Target, a thioredoxin family protein from Bacillaceae: MEIINDEKELSSMIKCDSRFIYFFTPMCGTCKLAHHFLTIVERLEMIPTIYTVDLNYVKSFADKWQIKSVPCLVYVHNGEVINKLYRFESVTNVYQFIENER

Starting design, an 86-residue minibinder: SFDLLDILKIIKAIIKYMKEIRKDKDSEDAEDLKILAKDLRDQVKEVKKEYKKEGGDDEIDEELEEVEDELDEEMAEVMEDLDDEG

Backbone model:
């Protein structure tokens, strides 16, 4: 997974194409497990790169994209939020979200 | 759609990931390994349940047996390593 913690870089990167953006905070107890799930899923064949963002560095996106809690995986297409995942229940659950959206 | 072969791929990926974490001998992830092991056990139960409904297939039987053998080995190692952590 690639790290983006700069608001301008994130804004530029999402303008075109489709992206999976994972939001977390260091104080989030369940975010470590969600990170493990995403790491495992990214190792599967033909999975797009997942970008990780500490929400504390991009607080304007929390309001703009209405991110209500972390962990949160967002699918964005050409700057527009298409869908969000809040419940990281299993590796399978995360994989299905990614496959259904892309 | 979601099918049995996709579940088996995910199980294999979890097993490989758990082996990598254990080889690194980083005790910081000990509790996370327990959570992954439980998730893996639950996934195997679901695979067996769905597979049992379909009555069997020789190719899938071979894949499932391989996965179960690898799971049993990895689960035993994970539980023993956690007992030895000081």
């Amino acid at each position: 997974m690639e790290i983006i913690n700069d608001e301008k870089e994130l804004s530029s990167m999402i303008k075109c194409d489709s992206r999976f953006i994972y939001f977390f905070t260091p104080m989030c107890g369940t975010c470590k497990l969600a990170h493990h799930f995403l790491t495992i899923v990214e190792r599967l064949e033909m999975i797009p790169t997942i970008y990780t963002v500490d929400l504390n560095y991009v607080k304007s996106f929390a309001d703009k994209w209405q991110i209500k809690s972390v962990p949160c995986l967002v699918y964005v297409h050409n700057g527009e939020v298409i869908n969000k995942l809040y419940r990281f229940e299993s590796v399978t659950n995360v994989y299905q979200f990614i496959e259904n959206e892309r | 759609s979601f099918d049995l072969l996709d579940i088996l791929k995910i199980i294999k990926a979890i097993i490989k990931y758990m082996k990598e974490i254990r080889k690194d001998k980083d005790s910081e992830d000990a509790e996370d390994l327990k959570i992954l092991a439980k998730d893996l056990r639950d996934q195997v139960k679901e695979v067996k349940k769905e597979y049992k409904k379909e009555g069997g297939d020789d190719e899938i039987d071979e894949e499932l047996e391989e996965v179960e053998d690898e799971l049993d080995e990895e689960m035993a190692e994970v539980m023993e390593d956690l007992d030895d952590e000081g």

The site on the target combines a helical stretch carrying Leu33, His36, Phe37, Thr39, Ile40 and Arg43 with a second patch formed by Ser90, Val91, Thr92, Tyr95 and Gln96. The binder meets it mainly with its first two helices. All structures and binding effects described here are computed, not measured. Replacements are always in the binder, and each design is compared with its parent, the best design up to that point.

The first design combines I11Y, D32L and D39N. Ile11 has no steady target contact, Asp32 packs against and hydrogen-bonds to target His36, and Asp39 rests on target Ser90. Predicted affinity rises sharply, and this design becomes the parent. Tyr11 grazes target Thr92, Leu32 keeps the His36 packing without the hydrogen bond, and Asn39 adds a hydrogen bond to the backbone of target Glu89. Removing two negative charges from the interface may make it easier to bury, though the individual contributions cannot be separated.

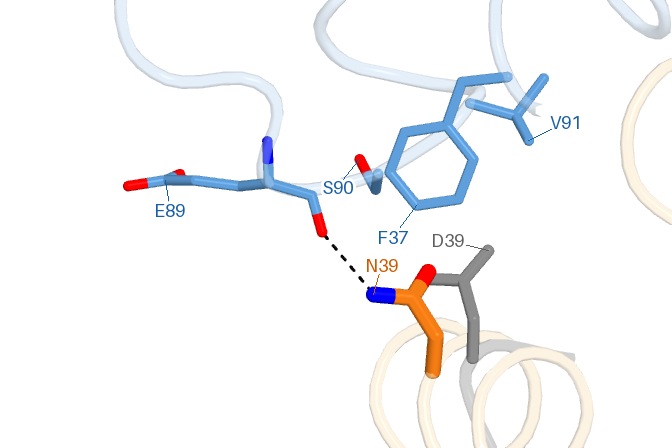
D39N near target Phe37, Glu89, Ser90 and Val91, with the old side chain in gray, the new one in orange and target residues in blue. Here and below, any dashes link polar atoms that lie close in one sampled model; the description keeps to bonds found in a majority of the models.

I10F and Y17L both alter helix 1. Ile10 packs on target Val91 and Tyr95, while Tyr17 lies across target His36, Thr39, Ile40 and Arg43 and hydrogen-bonds to His36. This design is expected to be a much weaker binder, and no reliable pose emerges. Phenylalanine may crowd its site, and leucine lacks the reach and hydroxyl of tyrosine; either could be responsible.

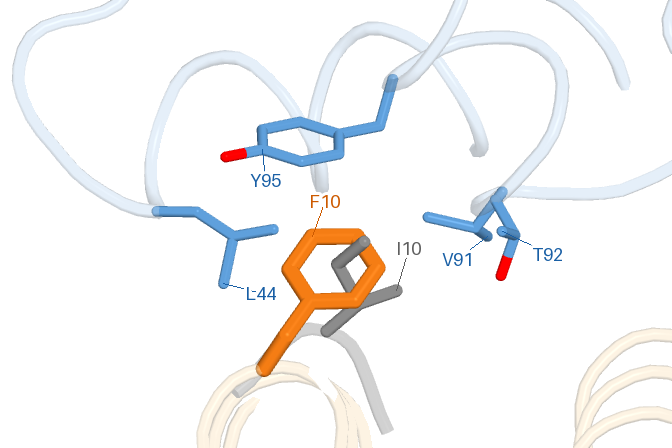
I10F beside target Leu44, Val91, Thr92 and Tyr95.

The next pair is L36V and E85L. Leu36, in helix 2, packs against target Phe37, whereas Glu85, in helix 3, makes no lasting contact. Predicted affinity falls steeply, and the binder cannot be placed with confidence. The interface replacement is the likelier cause, since valine is shorter than leucine and less favorable in a helix.

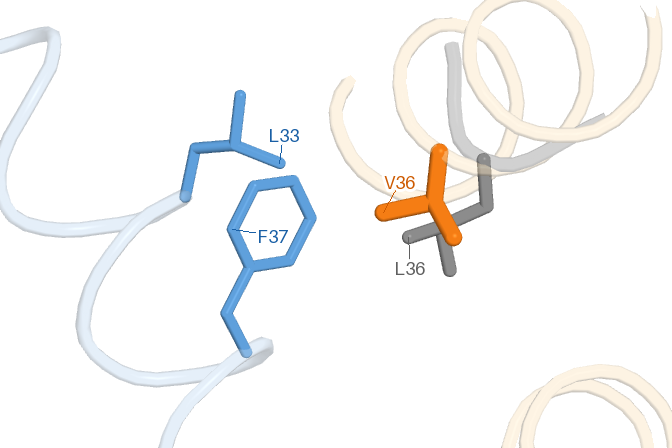
L36V with target Leu33 and Phe37.

F2L changes a loop residue lying on target Thr92, Tyr95 and Gln96, and Q43D changes one that touches target Ser90 and hydrogen-bonds to Thr92. The modelled interaction gets stronger, and both replacements pass into the new parent. Leu2 covers the same residues as the phenylalanine, so an aromatic ring appears unnecessary. Asp43 keeps the Thr92 bond but leaves Ser90. A charged acceptor may suit the threonine hydroxyl, although the contacts do not clearly explain the gain.

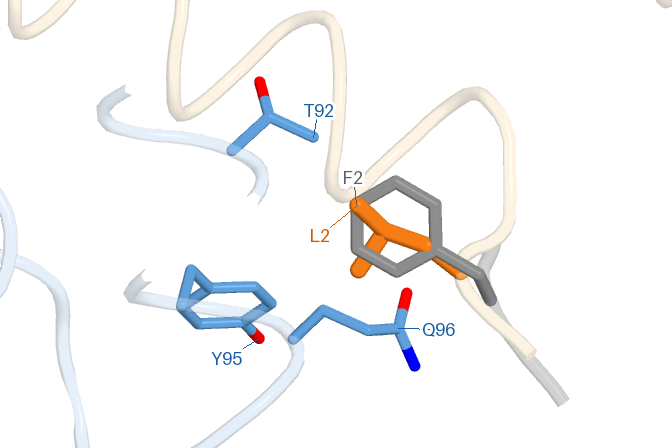
F2L against target Thr92, Tyr95 and Gln96.

L2P, I14L and D43N follow. In the parent, Leu2 covers target Thr92, Tyr95 and Gln96, Ile14 packs on target Ile40 and Val91, and Asp43 bonds to Thr92. Predicted affinity decreases greatly, with no dependable pose. Proline constrains the backbone, leucine branches differently from isoleucine, and asparagine removes a charge, so any of them could disturb the fit.

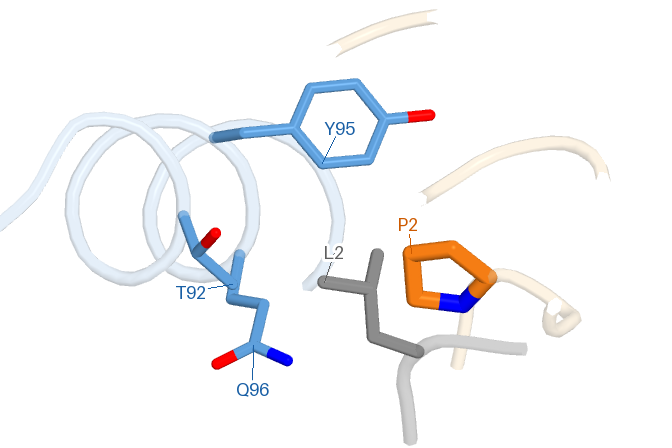
L2P near target Thr92, Tyr95 and Gln96.

Another design joins I14T, D29E and L36V. Ile14 spans target Ile40 and Val91, Asp29 has no steady partner in this parent, and Leu36 meets target Phe37. The modelled interaction gets far weaker. Thr14 retains only Ile40, Val36 still touches Phe37, and Glu29 hydrogen-bonds to target His36. This and other new polar contacts, including a salt bridge from binder Glu28 to target Lys32, apparently cannot offset shrinking two hydrophobic side chains.

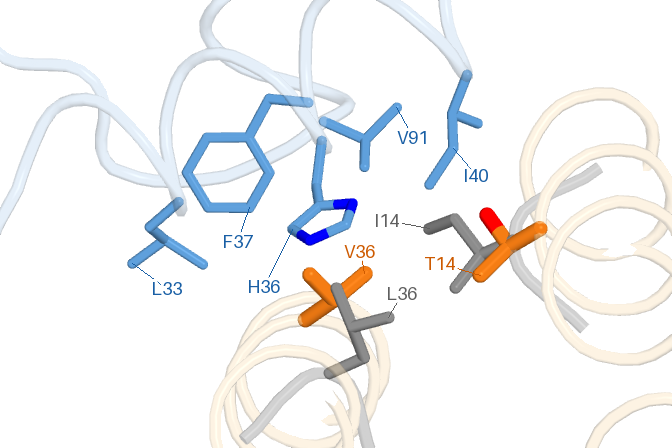
L36V and I14T among target Leu33, His36, Phe37, Ile40 and Val91.

I14T is then paired with K25L, changing the residue on target Ile40 and Val91 along with a loop lysine that has no stable contact. Predicted affinity decreases. Thr14 again loses Val91, and Leu25 finds no partner. Although binder Asp6 gains a hydrogen bond to target Tyr95 and the Glu28 salt bridge reappears, the smaller, polar threonine probably fills this nonpolar site poorly.

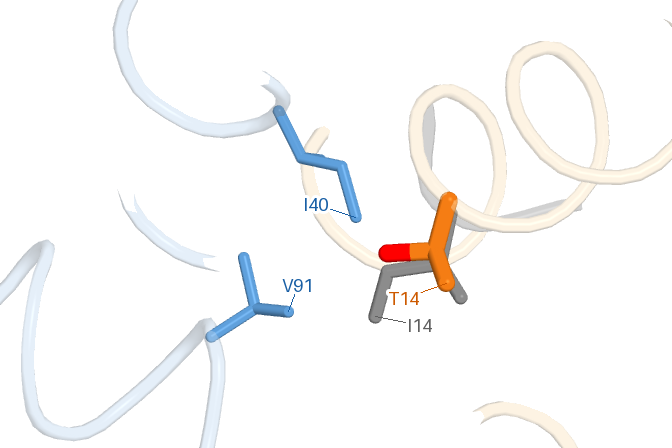
I14T beside target Ile40 and Val91.

Of the residues changed by D29E, L36V and E70K, only Leu36 has a steady contact, with target Phe37. The result is expected to be a far weaker binder. Glu29 brushes target Lys32 and His36, Lys70 stays off the interface, and Val36 remains on Phe37. Because Ile14 is intact here, suspicion falls more heavily on the valine.

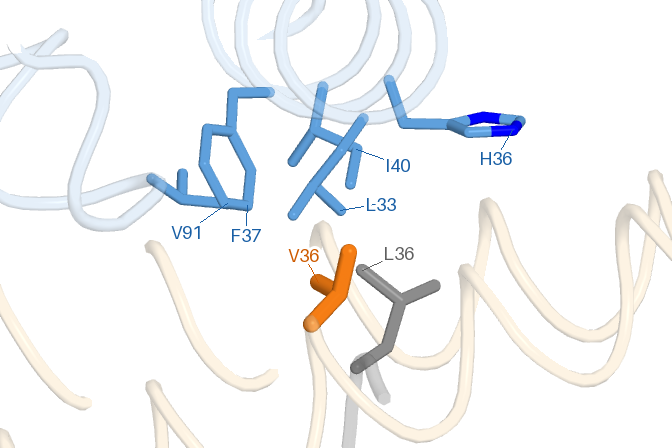
L36V with target Leu33, His36, Phe37, Ile40 and Val91.

L2D and I35N replace the leucine on target Thr92, Tyr95 and Gln96 and the isoleucine on target Leu33. Predicted affinity falls a long way. Neither Asp2 nor Asn35 holds a steady contact, though binder Asp29 forms a salt bridge with target Lys32. Polar side chains likely forfeit the hydrophobic packing at both ends of the site.

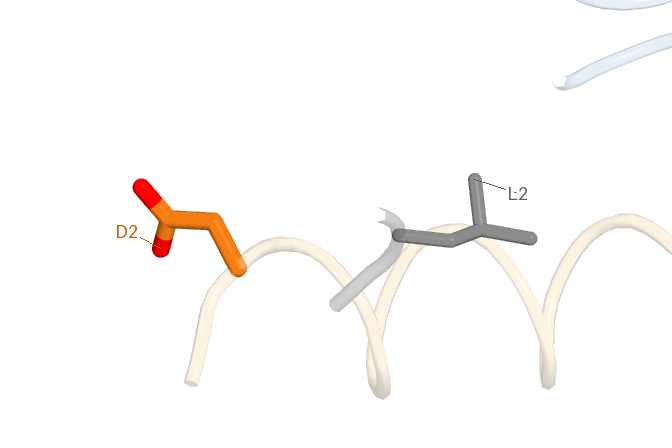
L2D, with the old binder laid onto the new pose and no target residue close enough to draw.

K25L, D29E and L36V together alter two loop residues without steady partners and the leucine on target Phe37. The modelled interaction becomes much weaker. Leu25 remains free, Glu29 only skims target His36, and Val36 keeps Phe37, but the pose shifts and binder Ile14 loses target Val91. A shorter side chain at position 36 may change how the whole binder sits.

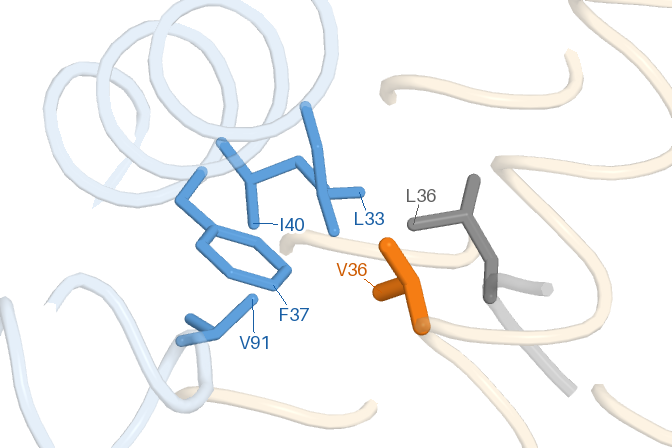
L36V near target Leu33, Phe37, Ile40 and Val91.

S1N changes a residue that lightly touches target Gln96, and E20D shortens the side chain forming a salt bridge with target Arg43. Predicted affinity is essentially unchanged, and the parent is kept. Asn1 makes the same marginal contact and Asp20 preserves the salt bridge, suggesting that either acid can reach the arginine.

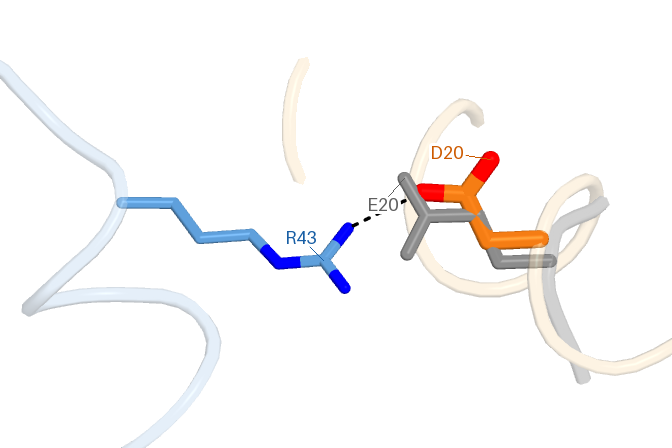
E20D opposite target Arg43.

M18I and M79E replace methionines in helices 1 and 3, neither in steady contact with the target. The modelled interaction stays about the same, so neither is carried forward. Ile18 and Glu79 also remain clear of the interface, which probably explains the tolerance.

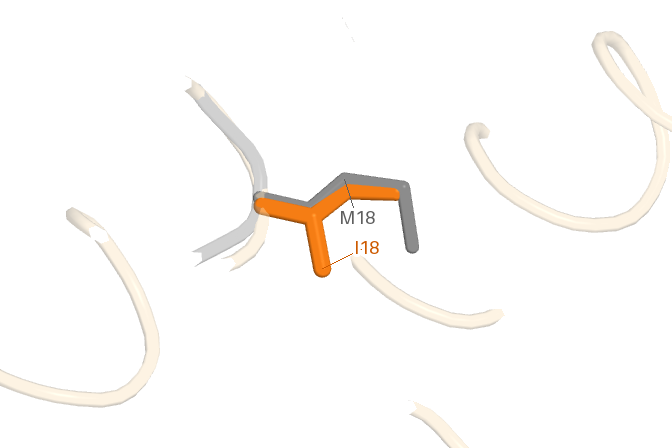
M18I, with no target residue near enough to draw.

Y11F, Y17W and D43N come next. Tyr11 grazes target Thr92, Asp43 hydrogen-bonds to it, and Tyr17 covers target His36, Thr39, Ile40 and Arg43, with a hydrogen bond to His36. Predicted affinity falls markedly, and the pose is uncertain. Tryptophan may be too bulky and lacks the tyrosine hydroxyl, but D43N also appeared in an earlier design with no reliable pose, so the cause is unresolved.

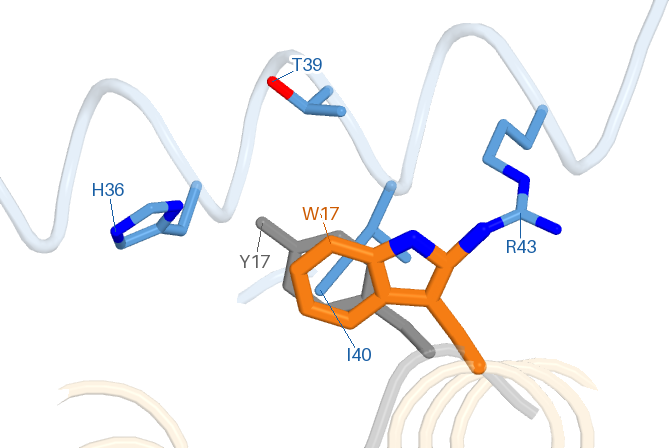
Y17W with target His36, Thr39, Ile40 and Arg43.

L36V and D43E alter the helix 2 residues that pack on target Phe37 and bond to target Thr92, respectively. The design is expected to be a much weaker binder. Both contacts survive, and binder Asp29 gains a hydrogen bond to target His36, but binder Asn39 loses target Glu89 and Ser90. Shortening one side chain while lengthening the other may displace the helix between them.

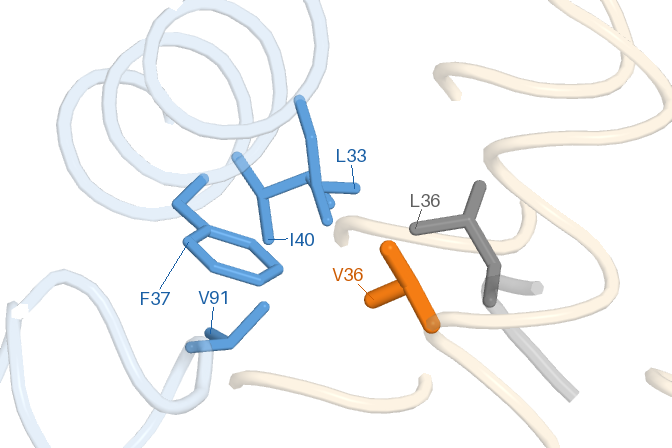
L36V beside target Leu33, Phe37, Ile40 and Val91.

I35M and L36M put methionine in place of the residues on target Leu33 and Phe37. Predicted affinity holds roughly level, and the parent stands. Met35 keeps Leu33, while Met36 trades Phe37 for faint contacts with target Leu33 and Ile40, and binder Asp6 leaves target Tyr95. Since valine keeps Phe37 yet fares poorly, length or helix preference at position 36 may matter more than that particular contact.

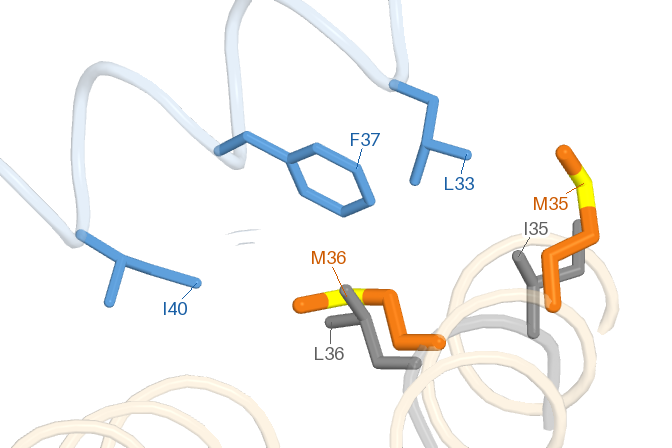
L36M and I35M near target Leu33, Phe37 and Ile40.

E20D is next combined with L36T, changing the partners of target Arg43 and Phe37. Predicted affinity decreases sharply. Asp20 keeps its salt bridge, but Thr36 leaves Phe37 and hydrogen-bonds to target His36. Binder Tyr17 loses its own bond to His36 and Ile14 loses target Val91, while binder Ile10 and Ala13 pick up target Leu44. As E20D was tolerated earlier, the likely cause is threonine, which is short and beta-branched like valine, and also polar.

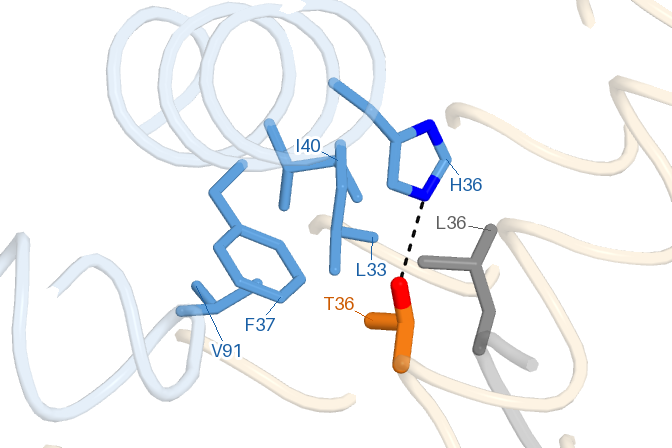
L36T among target Leu33, His36, Phe37, Ile40 and Val91.

D6E, I10V and A13F all lie in helix 1. Asp6 rests on target Tyr95, Ile10 packs on target Val91, Thr92 and Tyr95, and Ala13 just reaches target Ile40 and Leu44. The modelled interaction gets far weaker. Glu6 hydrogen-bonds to Tyr95, Val10 touches only Leu44 and Tyr95, and Phe13 packs on Leu44. Meanwhile, binder Ile14 loses Ile40, and Tyr17 stops packing on target His36 and Thr39. The added bulk at position 13 may lever the helix away, with valine underfilling position 10.

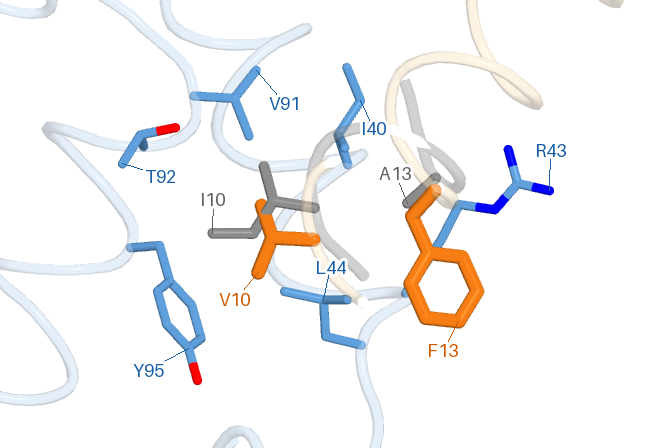
I10V and A13F with target Ile40, Arg43, Leu44, Val91, Thr92 and Tyr95.

The best design overall is the fourth, which carries F2L, I11Y, D32L, D39N and Q43D. It has a confidently modelled interface and is expected to be a much stronger binder than the starting design.

Its sequence: SLDLLDILKIYKAIIKYMKEIRKDKDSEDAELLKILAKNLRDDVKEVKKEYKKEGGDDEIDEELEEVEDELDEEMAEVMEDLDDEG

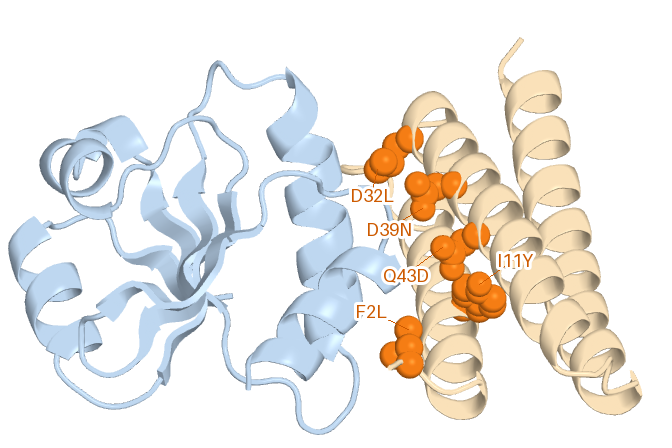
The whole final complex, with the target pale blue, the binder pale orange and side chains that differ from the start as orange spheres.

For this target, the predictions favor a hydrophobic binder face with a few well-placed polar groups. Leucine at position 2 covers target Thr92, Tyr95 and Gln96, and isoleucines at 10 and 14 pack around target Val91 and Ile40. Tyrosine at 17 spans target His36 through Arg43, and leucine at 32 also rests on His36. Positions 35 and 36, facing target Leu33 and Phe37, suit isoleucine and leucine respectively, or a pair of methionines. The favored polar residues are either acid at 20 for target Arg43, asparagine at 39 for the backbone of target Glu89, and aspartate at 43 for target Thr92.

The predictions argue most consistently against valine or threonine at 36 and threonine at 14. Polar residues at 2 and 35, added bulk at 13, and changes at 10, 17 or the aspartate at 43 also look unfavorable, although all were tested only in combination. Extra hydrogen bonds and salt bridges at the rim do not restore predicted affinity when hydrophobic packing is lost.